# Designing a Minibinder for a Prolyl-tRNA Synthetase Associated Domain Protein

The target is a prolyl-tRNA synthetase associated domain-containing protein; the sequence shown may be one domain of it.

Target sequence: MESPKTEAALMAFLAEQGIEGTTYYHAPVFTVDEAQKEREGMPAGGGHCKSLFVRDKKKRRALVMVDENRRVDLKALSDKLGMGRLSFSSANSLMEMLGVIPGSVTPFALINAQVHPGDEPPLLVALDAAMMAKSPLYYHPLHNAATTAITPEDLLRFIKACGYEPLIVDLDI

The binder is a 67-residue minibinder.

Starting binder sequence: EESLMRLMYRELEGDQELQFQFFLRFFSEYDDEVVYEEGELIIDDPEMRRVFRRTLREFRRELRRRR

Predicted starting complex, target first:
């Protein structure tokens, strides 16, 4: 098990890509309700998000970023992604592939799963179209005691810099 | 009652590397016994909740001996 990237390494990577993000530090958050309370120290507006790490029975994996208030139906999601029946990936898979513990899933974790030219991506990256209509977007910078604001444009730049071509999906049911 | 994630965070003093190392130890033995959904660690089995707490105590004890 290789050492996962730190927040400092993430910030250096973002700077290399010309991505400016504002990071807010707060008490660790473990639920959506707790995250909403901590927002008193952040600007109003924007899109707060949750990230799902899922797999199907053929061991195909996806990292799916959605609006935090969206109720996600995994069956409908599997159809949109062209995958089989979905379940959440194990914590061990999360840690091995994305280098974060449960509670800290984030698109920024793709820094731990970068795809080199010529290689196949190890997972599908999907972005909720409704989420992408908001700006800025808020995600954990690899741990749950901070939140980093990033524009949708810069989120796409980051994901592509990690070697992924994200699928933008309409998740309205 | 305090969630297991909050307990772990407090007992490891918010150290993210220690949190990762602790979870590597715990999940190396119990990967199929827990569910994680939407940022929450779900352990419904009371025995597994006890094992989690014991594993955390043993992990902390080892850290003290190495210091």
């Amino acid at each position: 098990m290789e050492s996962p990237k730190t927040e400092a390494a993430l910030m250096a990577f973002l700077a290399e890509q010309g991505i400016e993000g504002t990071t807010y530090y707060h008490a660790p958050v473990f639920t959506v309700d707790e995250a909403q309370k901590e927002r008193e120290g952040m600007p109003a507006g924007g899109g707060h998000c949750k990230s799902l790490f899922v797999r199907d029975k053929k061991k195909r994996r996806a990292l799916v970023m959605v609006d935090e208030n969206r109720r996600v139906d995994l069956k409908a999601l599997s159809d949109k992604l062209g995958m089989g029946r979905l379940s959440f990936s194990s914590a061990n898979s999360l840690m091995e592939m994305l280098g974060v513990i449960p509670g800290s899933v984030t698109p920024f974790a793709l820094i731990n799963a970068q795809v080199h030219p010529g290689d196949e991506p190890p997972l599908l990256v999907a972005l909720d179209a409704a989420m992408m209509a908001k700006s800025p977007l808020y995600y954990h910078p690899l741990h749950n005691a901070a939140t980093t604001a990033i524009t949708p444009e810069d989120l796409l730049r980051f994901i592509k810099a990690c070697g992924y071509e994200p699928l933008i999906v309409d998740l309205d049911i | 009652e305090e969630s297991l994630m909050r307990l772990m965070y407090r007992e490891l003093e918010g150290d993210q590397e220690l949190q990762f190392q602790f979870f590597l130890r715990f999940f190396s033995e119990y990967d199929d016994e827990v569910v994680y959904e939407e940022g929450e660690l779900i352990i419904d089995d009371p025995e597994m909740r006890r094992v989690f707490r014991r594993t955390l105590r043993e992990f902390r004890r080892e850290l003290r001996r190495r210091r």

The chemical problem here is a mixed surface. The target offers a greasy patch, including Phe30, Met95, Ile101 and Pro102, beside charged residues such as Glu34 and Lys50. Its loops also expose backbone that can hydrogen-bond. A binder must cover the grease without leaving polar groups unpaired.

In the starting model, two binder helices and the loop after them meet this surface. Helix 1 brings Met5, Arg6 and Tyr9 to the target's Phe30. Helix 2 lays Phe20, Phe23, Leu24 and Phe27 around the target's Met95. In the loop, binder Glu38 pairs with target Lys50.

All structures and binding effects below are computed, plausible perhaps, but not measured. The starting design is the first current lead.

## 1. M8W

Met8 sits on binder helix 1, where it only grazes the target's Ile101. The change swaps a flexible side chain for a large aromatic one.

Against the target, the M8W variant is predicted to perform worse than the current lead. Trp8 does pack against target Ile101, but binder Phe20 loses its contacts with target Gly99 and Val100. Binder Gln16 also trades its hydrogen bond to target His143 for one to the backbone of target Lys5. Plausibly, the bulk of tryptophan disturbs better-placed neighbors. The lead is unchanged.

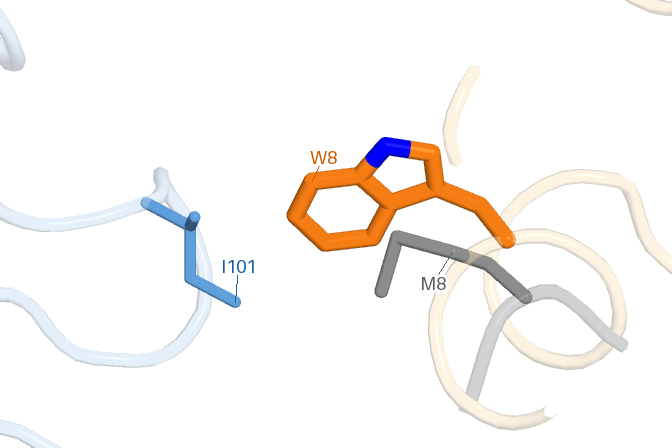
Close-up of M8W near target Ile101, with the old side chain in gray, the new one in orange and the target residue in blue. These views use one predicted model apiece and draw its polar contacts as dashes; the discussion ignores those that don't recur across predictions.

## 2. F20Y

Phe20, on binder helix 2, packs on target Pro4, Met95, Gly99, Val100 and Ile101. Tyrosine keeps the ring and adds a hydroxyl.

The binder bearing F20Y is predicted to engage the target more tightly than the current lead does. Tyr20 keeps most of the packing, though not the contact with Val100, and its side chain hydrogen-bonds to the backbone of target Met1 and Met95. A likely reason is that the hydroxyl finds polar partners while the ring stays on the grease. F20Y is carried forward.

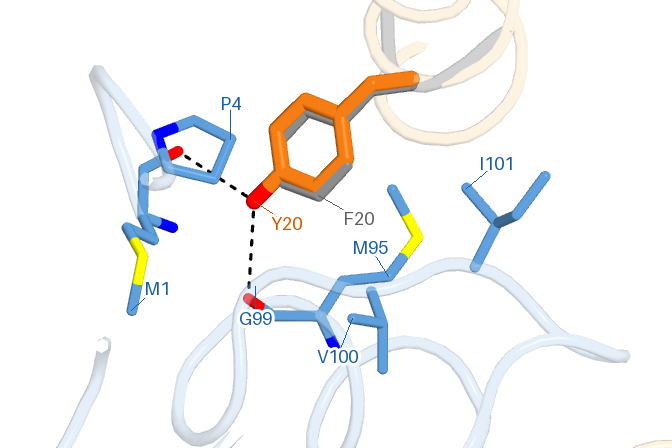
Close-up of F20Y with target Met1, Pro4, Met95, Gly99, Val100 and Ile101.

## 3. Y20F/E38I

This variant returns position 20 to its starting phenylalanine, giving up the tyrosine's two hydrogen bonds. It also changes loop residue Glu38, which forms a salt bridge with target Lys50 and packs on target Leu52 and Phe88, to isoleucine.

Judged against the current lead, Y20F/E38I is predicted to confer greatly diminished binding to the target. The model no longer places the binder confidently, so there are no new contacts to interpret. The starting design had Phe20 and a usable pose, which points toward E38I as the main problem. Isoleucine cannot pair with the charge on Lys50. The lead stands.

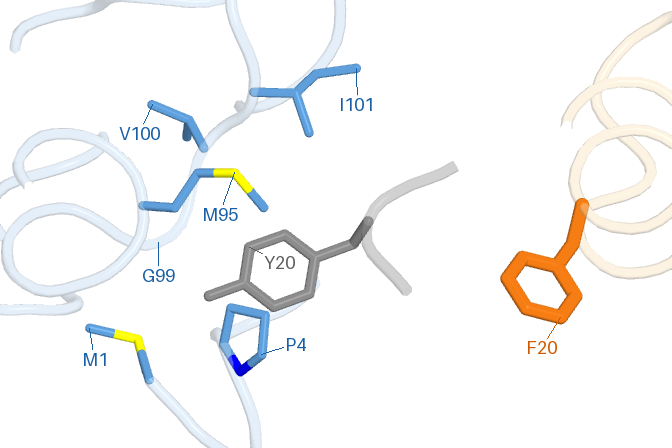
Close-up of Y20F, the variant laid onto the earlier design's pose, with target Met1, Pro4, Met95, Gly99, Val100 and Ile101.

## 4. Y20F/E38Y

Position 20 again reverts to phenylalanine, and Glu38, the partner of target Lys50, now becomes tyrosine. This replacement is polar and aromatic, but uncharged.

Against the target, the Y20F/E38Y variant is predicted to perform far worse than the current lead. Again no reliable placement emerges. As before, Phe20 alone is an unlikely culprit, and the probable cost is the lost negative charge opposite Lys50. The lead stands.

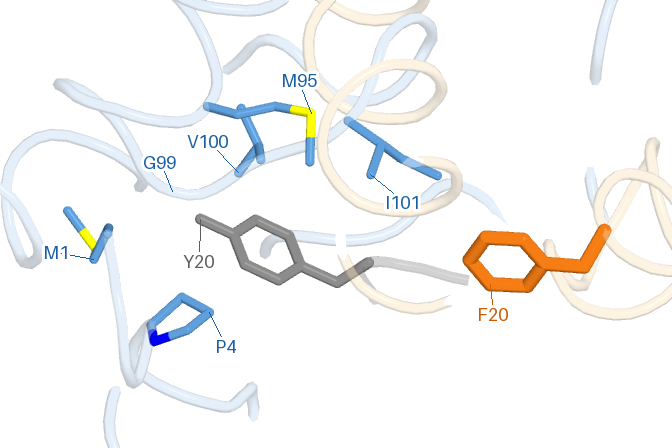
Close-up of Y20F, the variant laid onto the earlier design's pose, with target Met1, Pro4, Met95, Gly99, Val100 and Ile101.

## 5. E37L

Glu37, next door in the loop, packs on target Phe88. Leucine removes its charge and makes it greasy.

The binder bearing E37L is predicted to engage the target about as tightly as the current lead does. Leu37 makes only slight contact with target Phe88. The likely reading is that neither the charge nor this contact matters much here. The lead is kept.

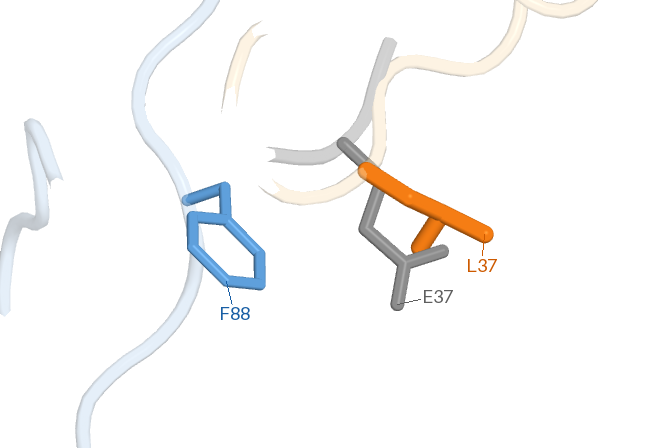
Close-up of E37L beside target Phe88.

## 6. Y20S/F23K

Both changes fall on binder helix 2. Tyr20 packs on the target's greasy patch and hydrogen-bonds to the backbone of Met1 and Met95; Phe23 packs on target Met95 and Ile101. Serine is small and polar, lysine long and charged.

Judged against the current lead, Y20S/F23K is predicted to confer greatly diminished binding to the target. The pose is lost. Putting a small polar group and a positive charge against a nonpolar surface probably explains this, though the two changes cannot be separated. The lead stands.

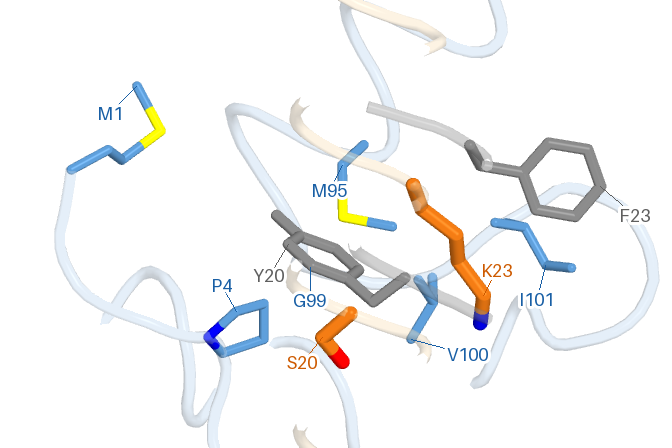
Close-up of Y20S/F23K with target Met1, Pro4, Met95, Gly99, Val100 and Ile101.

## 7. F23W/L24V

Phe23 packs on target Met95 and Ile101, and its neighbor Leu24 on Met95. One side chain grows and the other shrinks.

Against the target, the F23W/L24V variant is predicted to perform worse than the current lead. Trp23 keeps both contacts and adds target Pro102, while Val24 hardly reaches Met95. Elsewhere, binder Tyr20 loses its hydrogen bond to the backbone of Met1, and binder Gly39 loses a backbone-to-backbone hydrogen bond with target Gly103. The altered sizes may upset the surrounding fit, but the blame cannot be divided. The lead stands.

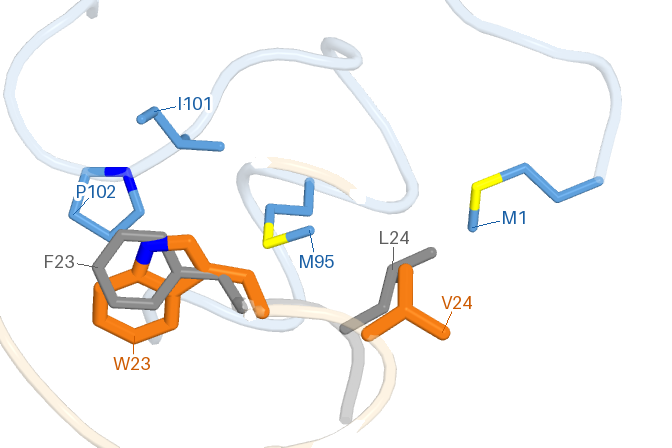
Close-up of F23W/L24V with target Met1, Met95, Ile101 and Pro102.

## 8. Y20W/E38I

Tyr20, with its packing and two hydrogen bonds, becomes the larger tryptophan. Glu38, paired with target Lys50, becomes isoleucine.

The binder bearing Y20W/E38I is predicted to engage the target far less tightly than the current lead does. No dependable pose remains. Loss of the charge opposite Lys50 is again a likely contributor; what Trp20 does by itself cannot be told. The lead stands.

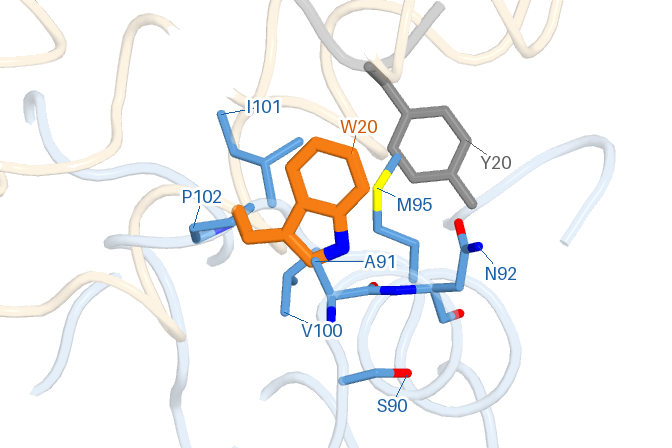
Close-up of Y20W, the variant laid onto the earlier design's pose, with target Ser90, Ala91, Asn92, Met95, Val100, Ile101 and Pro102.

## 9. M8F/D31Y

Met8 still only grazes target Ile101. Asp31, in the loop after helix 2, hydrogen-bonds to target Ser90 and Asn92 and packs on Asn92. Both become aromatic.

Judged against the current lead, M8F/D31Y is predicted to confer greatly diminished binding to the target. Phe8 packs on Ile101, and Tyr31 keeps Asn92 while hydrogen-bonding to target Ser93. Yet the whole pose shifts, and binder Tyr20 loses its hydrogen bond to the backbone of Met95. The added aromatic bulk may force that shift, but either change could be responsible. The lead stands.

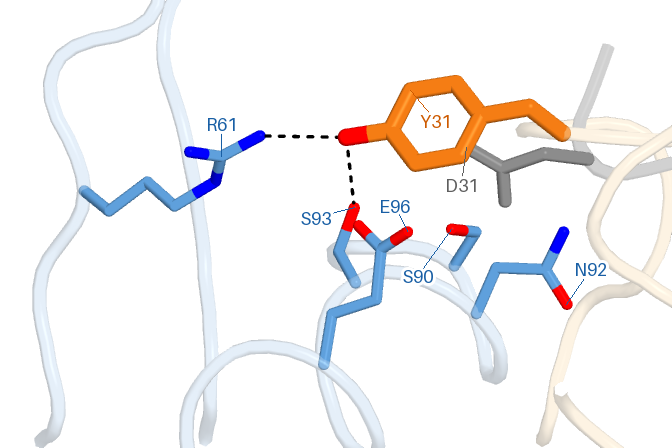
Close-up of D31Y, the old binder laid onto the new pose, with target Arg61, Ser90, Asn92, Ser93 and Glu96.

## 10. R6V/M8Y

Arg6, on binder helix 1, packs on target Phe30 and forms a salt bridge with target Glu34. It becomes valine, while Met8, at the edge of Ile101, becomes tyrosine.

Against the target, the R6V/M8Y variant is predicted to perform far worse than the current lead. The model cannot settle on a binding pose. Valine is both shorter than arginine and uncharged, but with Tyr8 present too, the cause stays open. The lead stands.

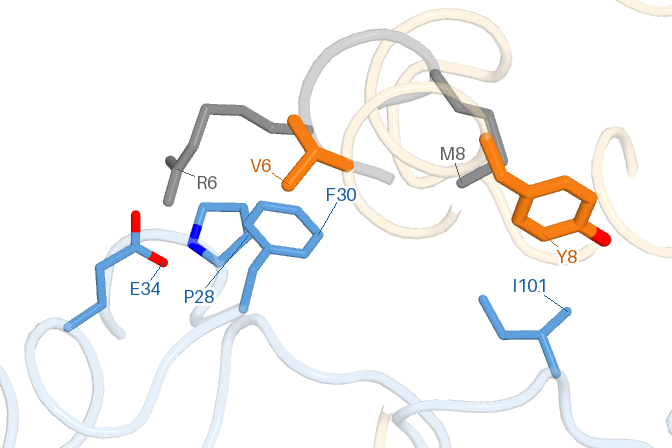
Close-up of R6V/M8Y with target Pro28, Phe30, Glu34 and Ile101.

## 11. Y36F/E38M

Loop residue Tyr36 packs on target Ser89, Ser90, Ala91, Leu94 and Pro102; phenylalanine removes only its hydroxyl. Glu38, still paired with target Lys50, becomes methionine.

The binder bearing Y36F/E38M is predicted to engage the target far less tightly than the current lead does. Once more the pose dissolves. Methionine is uncharged, so the lost pairing with Lys50 is the likelier reason, although Y36F is not tested separately. The lead stands.

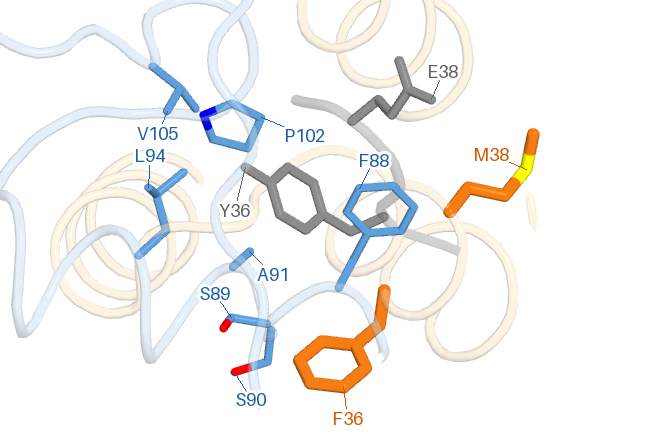
Close-up of Y36F/E38M, the variant laid onto the earlier design's pose, with target Phe88, Ser89, Ser90, Ala91, Leu94, Pro102 and Val105.

## 12. R6M/E37P

Arg6, which touches target Phe30 and pairs with target Glu34, becomes methionine. Glu37, which packs on target Phe88, becomes proline.

Judged against the current lead, R6M/E37P is predicted to confer essentially no change in binding to the target. Met6 packs on target Pro28 and Phe30 without the salt bridge, and Pro37 keeps Phe88. Methionine's long nonpolar side chain probably makes up for the lost charge pair. The lead is kept.

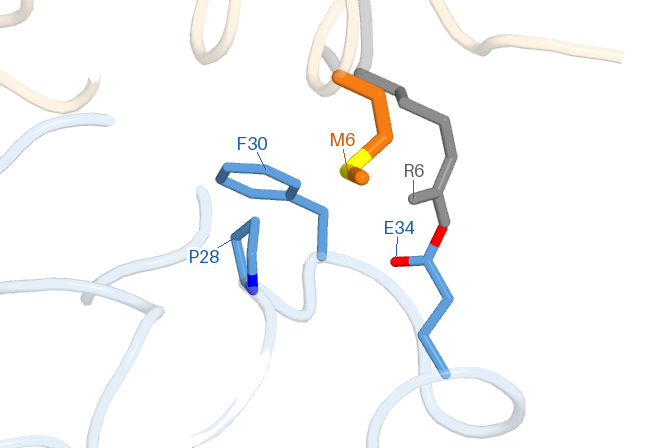
Close-up of R6M with target Pro28, Phe30 and Glu34.

## 13. F23M/Y36S

Phe23 packs on target Met95 and Ile101; methionine is also nonpolar, but flexible. Tyr36 packs broadly on target residues from Ser89 to Pro102; serine is far smaller.

Against the target, the F23M/Y36S variant is predicted to perform better than the current lead. Met23 holds both of its contacts, while Ser36 scarcely meets target Phe88. Binder Val35 now packs on target Ala91. Met23 plausibly suits the greasy patch, but the contacts do not explain why the variant gains overall, nor which change helps. Both join F20Y in the new lead.

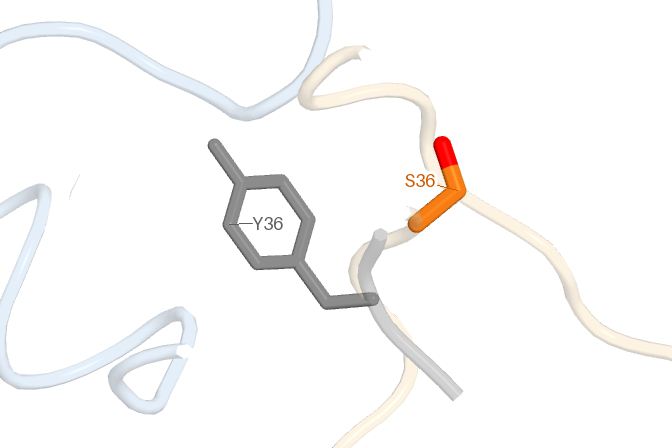
Close-up of Y36S, the old binder laid onto the new pose, with no target residue close enough to be drawn.

## 14. Q21M/D31N

In the new lead, Gln21 on helix 2 only brushes target Glu2, and Asp31 only brushes target Asn92. They become methionine and asparagine.

The binder bearing Q21M/D31N is predicted to engage the target about as tightly as the current lead does. Met21 has no steady target contact, and Asn31 still just brushes Asn92. Both positions look peripheral in this pose, so there is probably little to lose. The lead is kept.

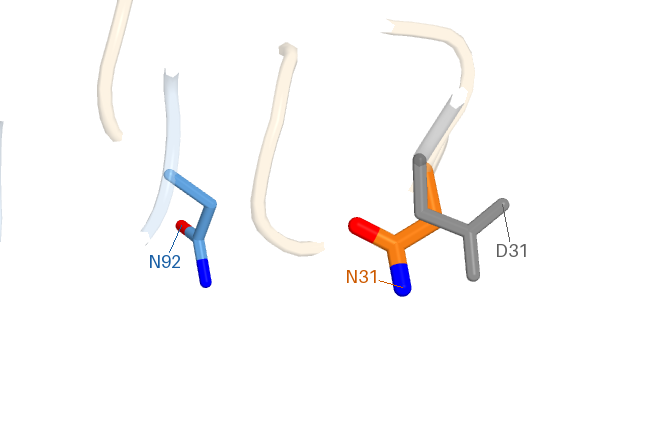
Close-up of D31N beside target Asn92.

## 15. Q16L/Y20F

Gln16, on helix 2, packs on target His143 and becomes leucine. Tyr20, with its hydrogen bonds to the backbone of target Met1 and Met95, goes back to phenylalanine.

Judged against the current lead, Q16L/Y20F is predicted to confer about the same binding to the target. Leu16 still packs on His143. Phe20 loses both hydrogen bonds but regains target Val100. Nonpolar packing may largely compensate, though a small benefit from Leu16 could also hide a cost at position 20. The lead is kept.

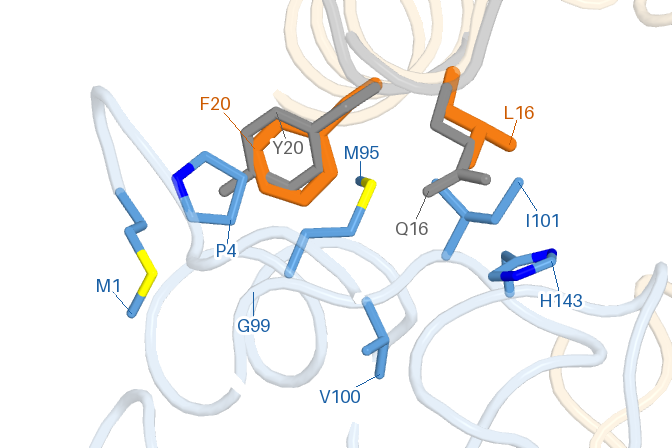
Close-up of Q16L/Y20F with target Met1, Pro4, Met95, Gly99, Val100, Ile101 and His143.

## 16. Y9H/L24R

Tyr9, on helix 1, packs on target Pro28 and Phe30 and becomes histidine. Leu24, on helix 2, packs on target Met95 and becomes arginine.

Against the target, the Y9H/L24R variant is predicted to perform on par with the current lead. His9 keeps both contacts, plausibly because it too is a flat aromatic. Arg24 gives up the Met95 packing and hydrogen-bonds to the backbone of target Met1. The lead is kept.

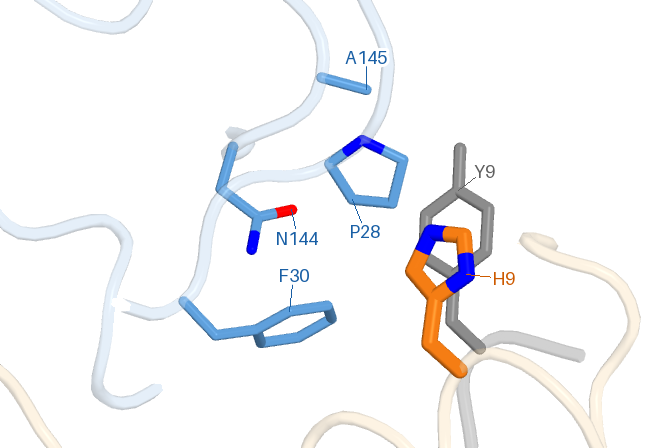
Close-up of Y9H with target Pro28, Phe30, Asn144 and Ala145.

## 17. Y9P/E38L

Tyr9, packed on target Pro28 and Phe30, becomes proline. Glu38, in its salt bridge with target Lys50, becomes leucine.

The binder bearing Y9P/E38L is predicted to engage the target far less tightly than the current lead does. No trustworthy pose survives. Proline tends to disrupt helices, and leucine cannot pair with Lys50; either could be enough, and the variant does not separate them. The lead stands.

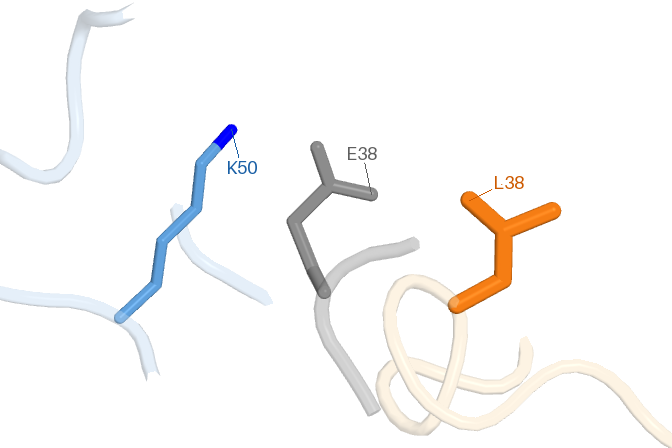
Close-up of E38L beside target Lys50.

## 18. E37M/E40D

In this lead, Glu37 does more than before: it forms a salt bridge with target Lys50, packs on target Leu52 and Phe88, and hydrogen-bonds to the backbone of target Val72. It becomes methionine. Glu40, just brushing target Pro102 and Gly103, becomes the shorter aspartate.

Judged against the current lead, E37M/E40D is predicted to confer no clear change in binding to the target. Met37 keeps Leu52 and Phe88 but not the polar contacts, and Asp40 sits much as Glu40 did. The retained nonpolar packing probably suffices at position 37. The lead is kept.

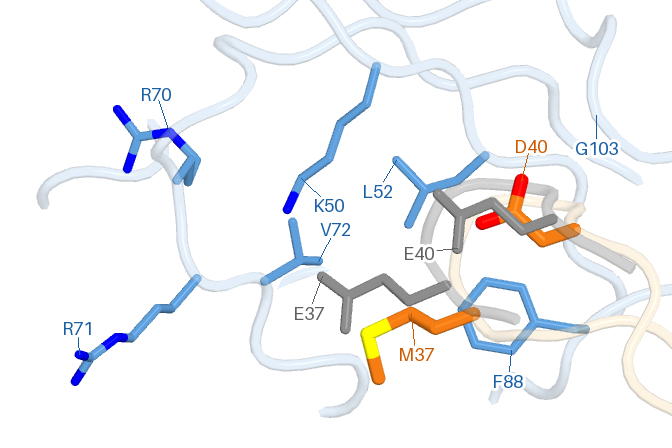
Close-up of E37M/E40D with target Lys50, Leu52, Arg70, Arg71, Val72, Phe88 and Gly103.

## 19. Q16L/E33P

Gln16 packs on target His143 and again becomes leucine. Loop residue Glu33, which packs on target Ser90 and hydrogen-bonds to its backbone, becomes proline.

Against the target, the Q16L/E33P variant is predicted to perform better than the current lead. Leu16 keeps His143, and the backbone of Pro33 hydrogen-bonds with the backbone of target Ala91. Neighboring Asp32 now hydrogen-bonds to target Ser90 and to the backbone of Ala91 and Asn92. Those new polar contacts are the likeliest source of the gain, though Q16L came along too. Both changes are carried forward.

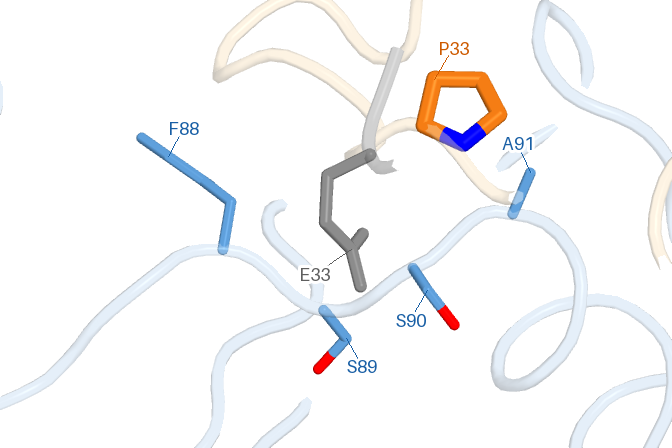
Close-up of E33P with target Phe88, Ser89, Ser90 and Ala91.

## The final design

The overall best is this last lead, carrying Q16L/F20Y/F23M/E33P/Y36S. It is predicted to bind far better than the starting design, with a confident modelled interface.

Final binder sequence: EESLMRLMYRELEGDLELQYQFMLRFFSEYDDPVVSEEGELIIDDPEMRRVFRRTLREFRRELRRRR

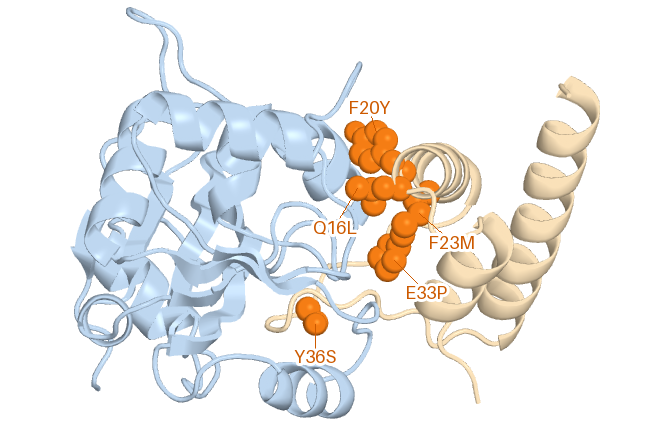
The whole final complex, with the target in pale blue, the binder in pale orange and the side chains that differ from the start as orange spheres.

## What this target wants from a binder

The predictions favor a negative charge at binder position 38, opposite target Lys50. Isoleucine, tyrosine, methionine and leucine there all coincide with a lost pose. Each had a companion change, but twice that companion merely restored the starting Phe20. Position 37 is more forgiving: leucine, proline and methionine all hold level.

On helix 2, positions 20 and 23 should cover target Met95 and Ile101. An aromatic suits position 20; tyrosine improved the starting design, although phenylalanine with Leu16 later held level. Methionine at 23 belongs to a winning pair. Serine at 20 with lysine at 23 is best avoided. Position 24 tolerated arginine alongside His9, so it need not be greasy.

On helix 1, position 9 favors a flat aromatic against target Pro28 and Phe30, while proline is a risk. Position 6 accepts arginine or a long nonpolar side chain. Position 8 is better left as methionine: tryptophan alone was worse, and variants with phenylalanine or tyrosine there also fell.

In the loop, the predictions favor Asp32 reaching target Ser90 and the backbone beside it, with Pro33 next door. Bulk at position 36 seems unnecessary, but that lesson, like those for Leu16 and Pro33, rests on paired changes.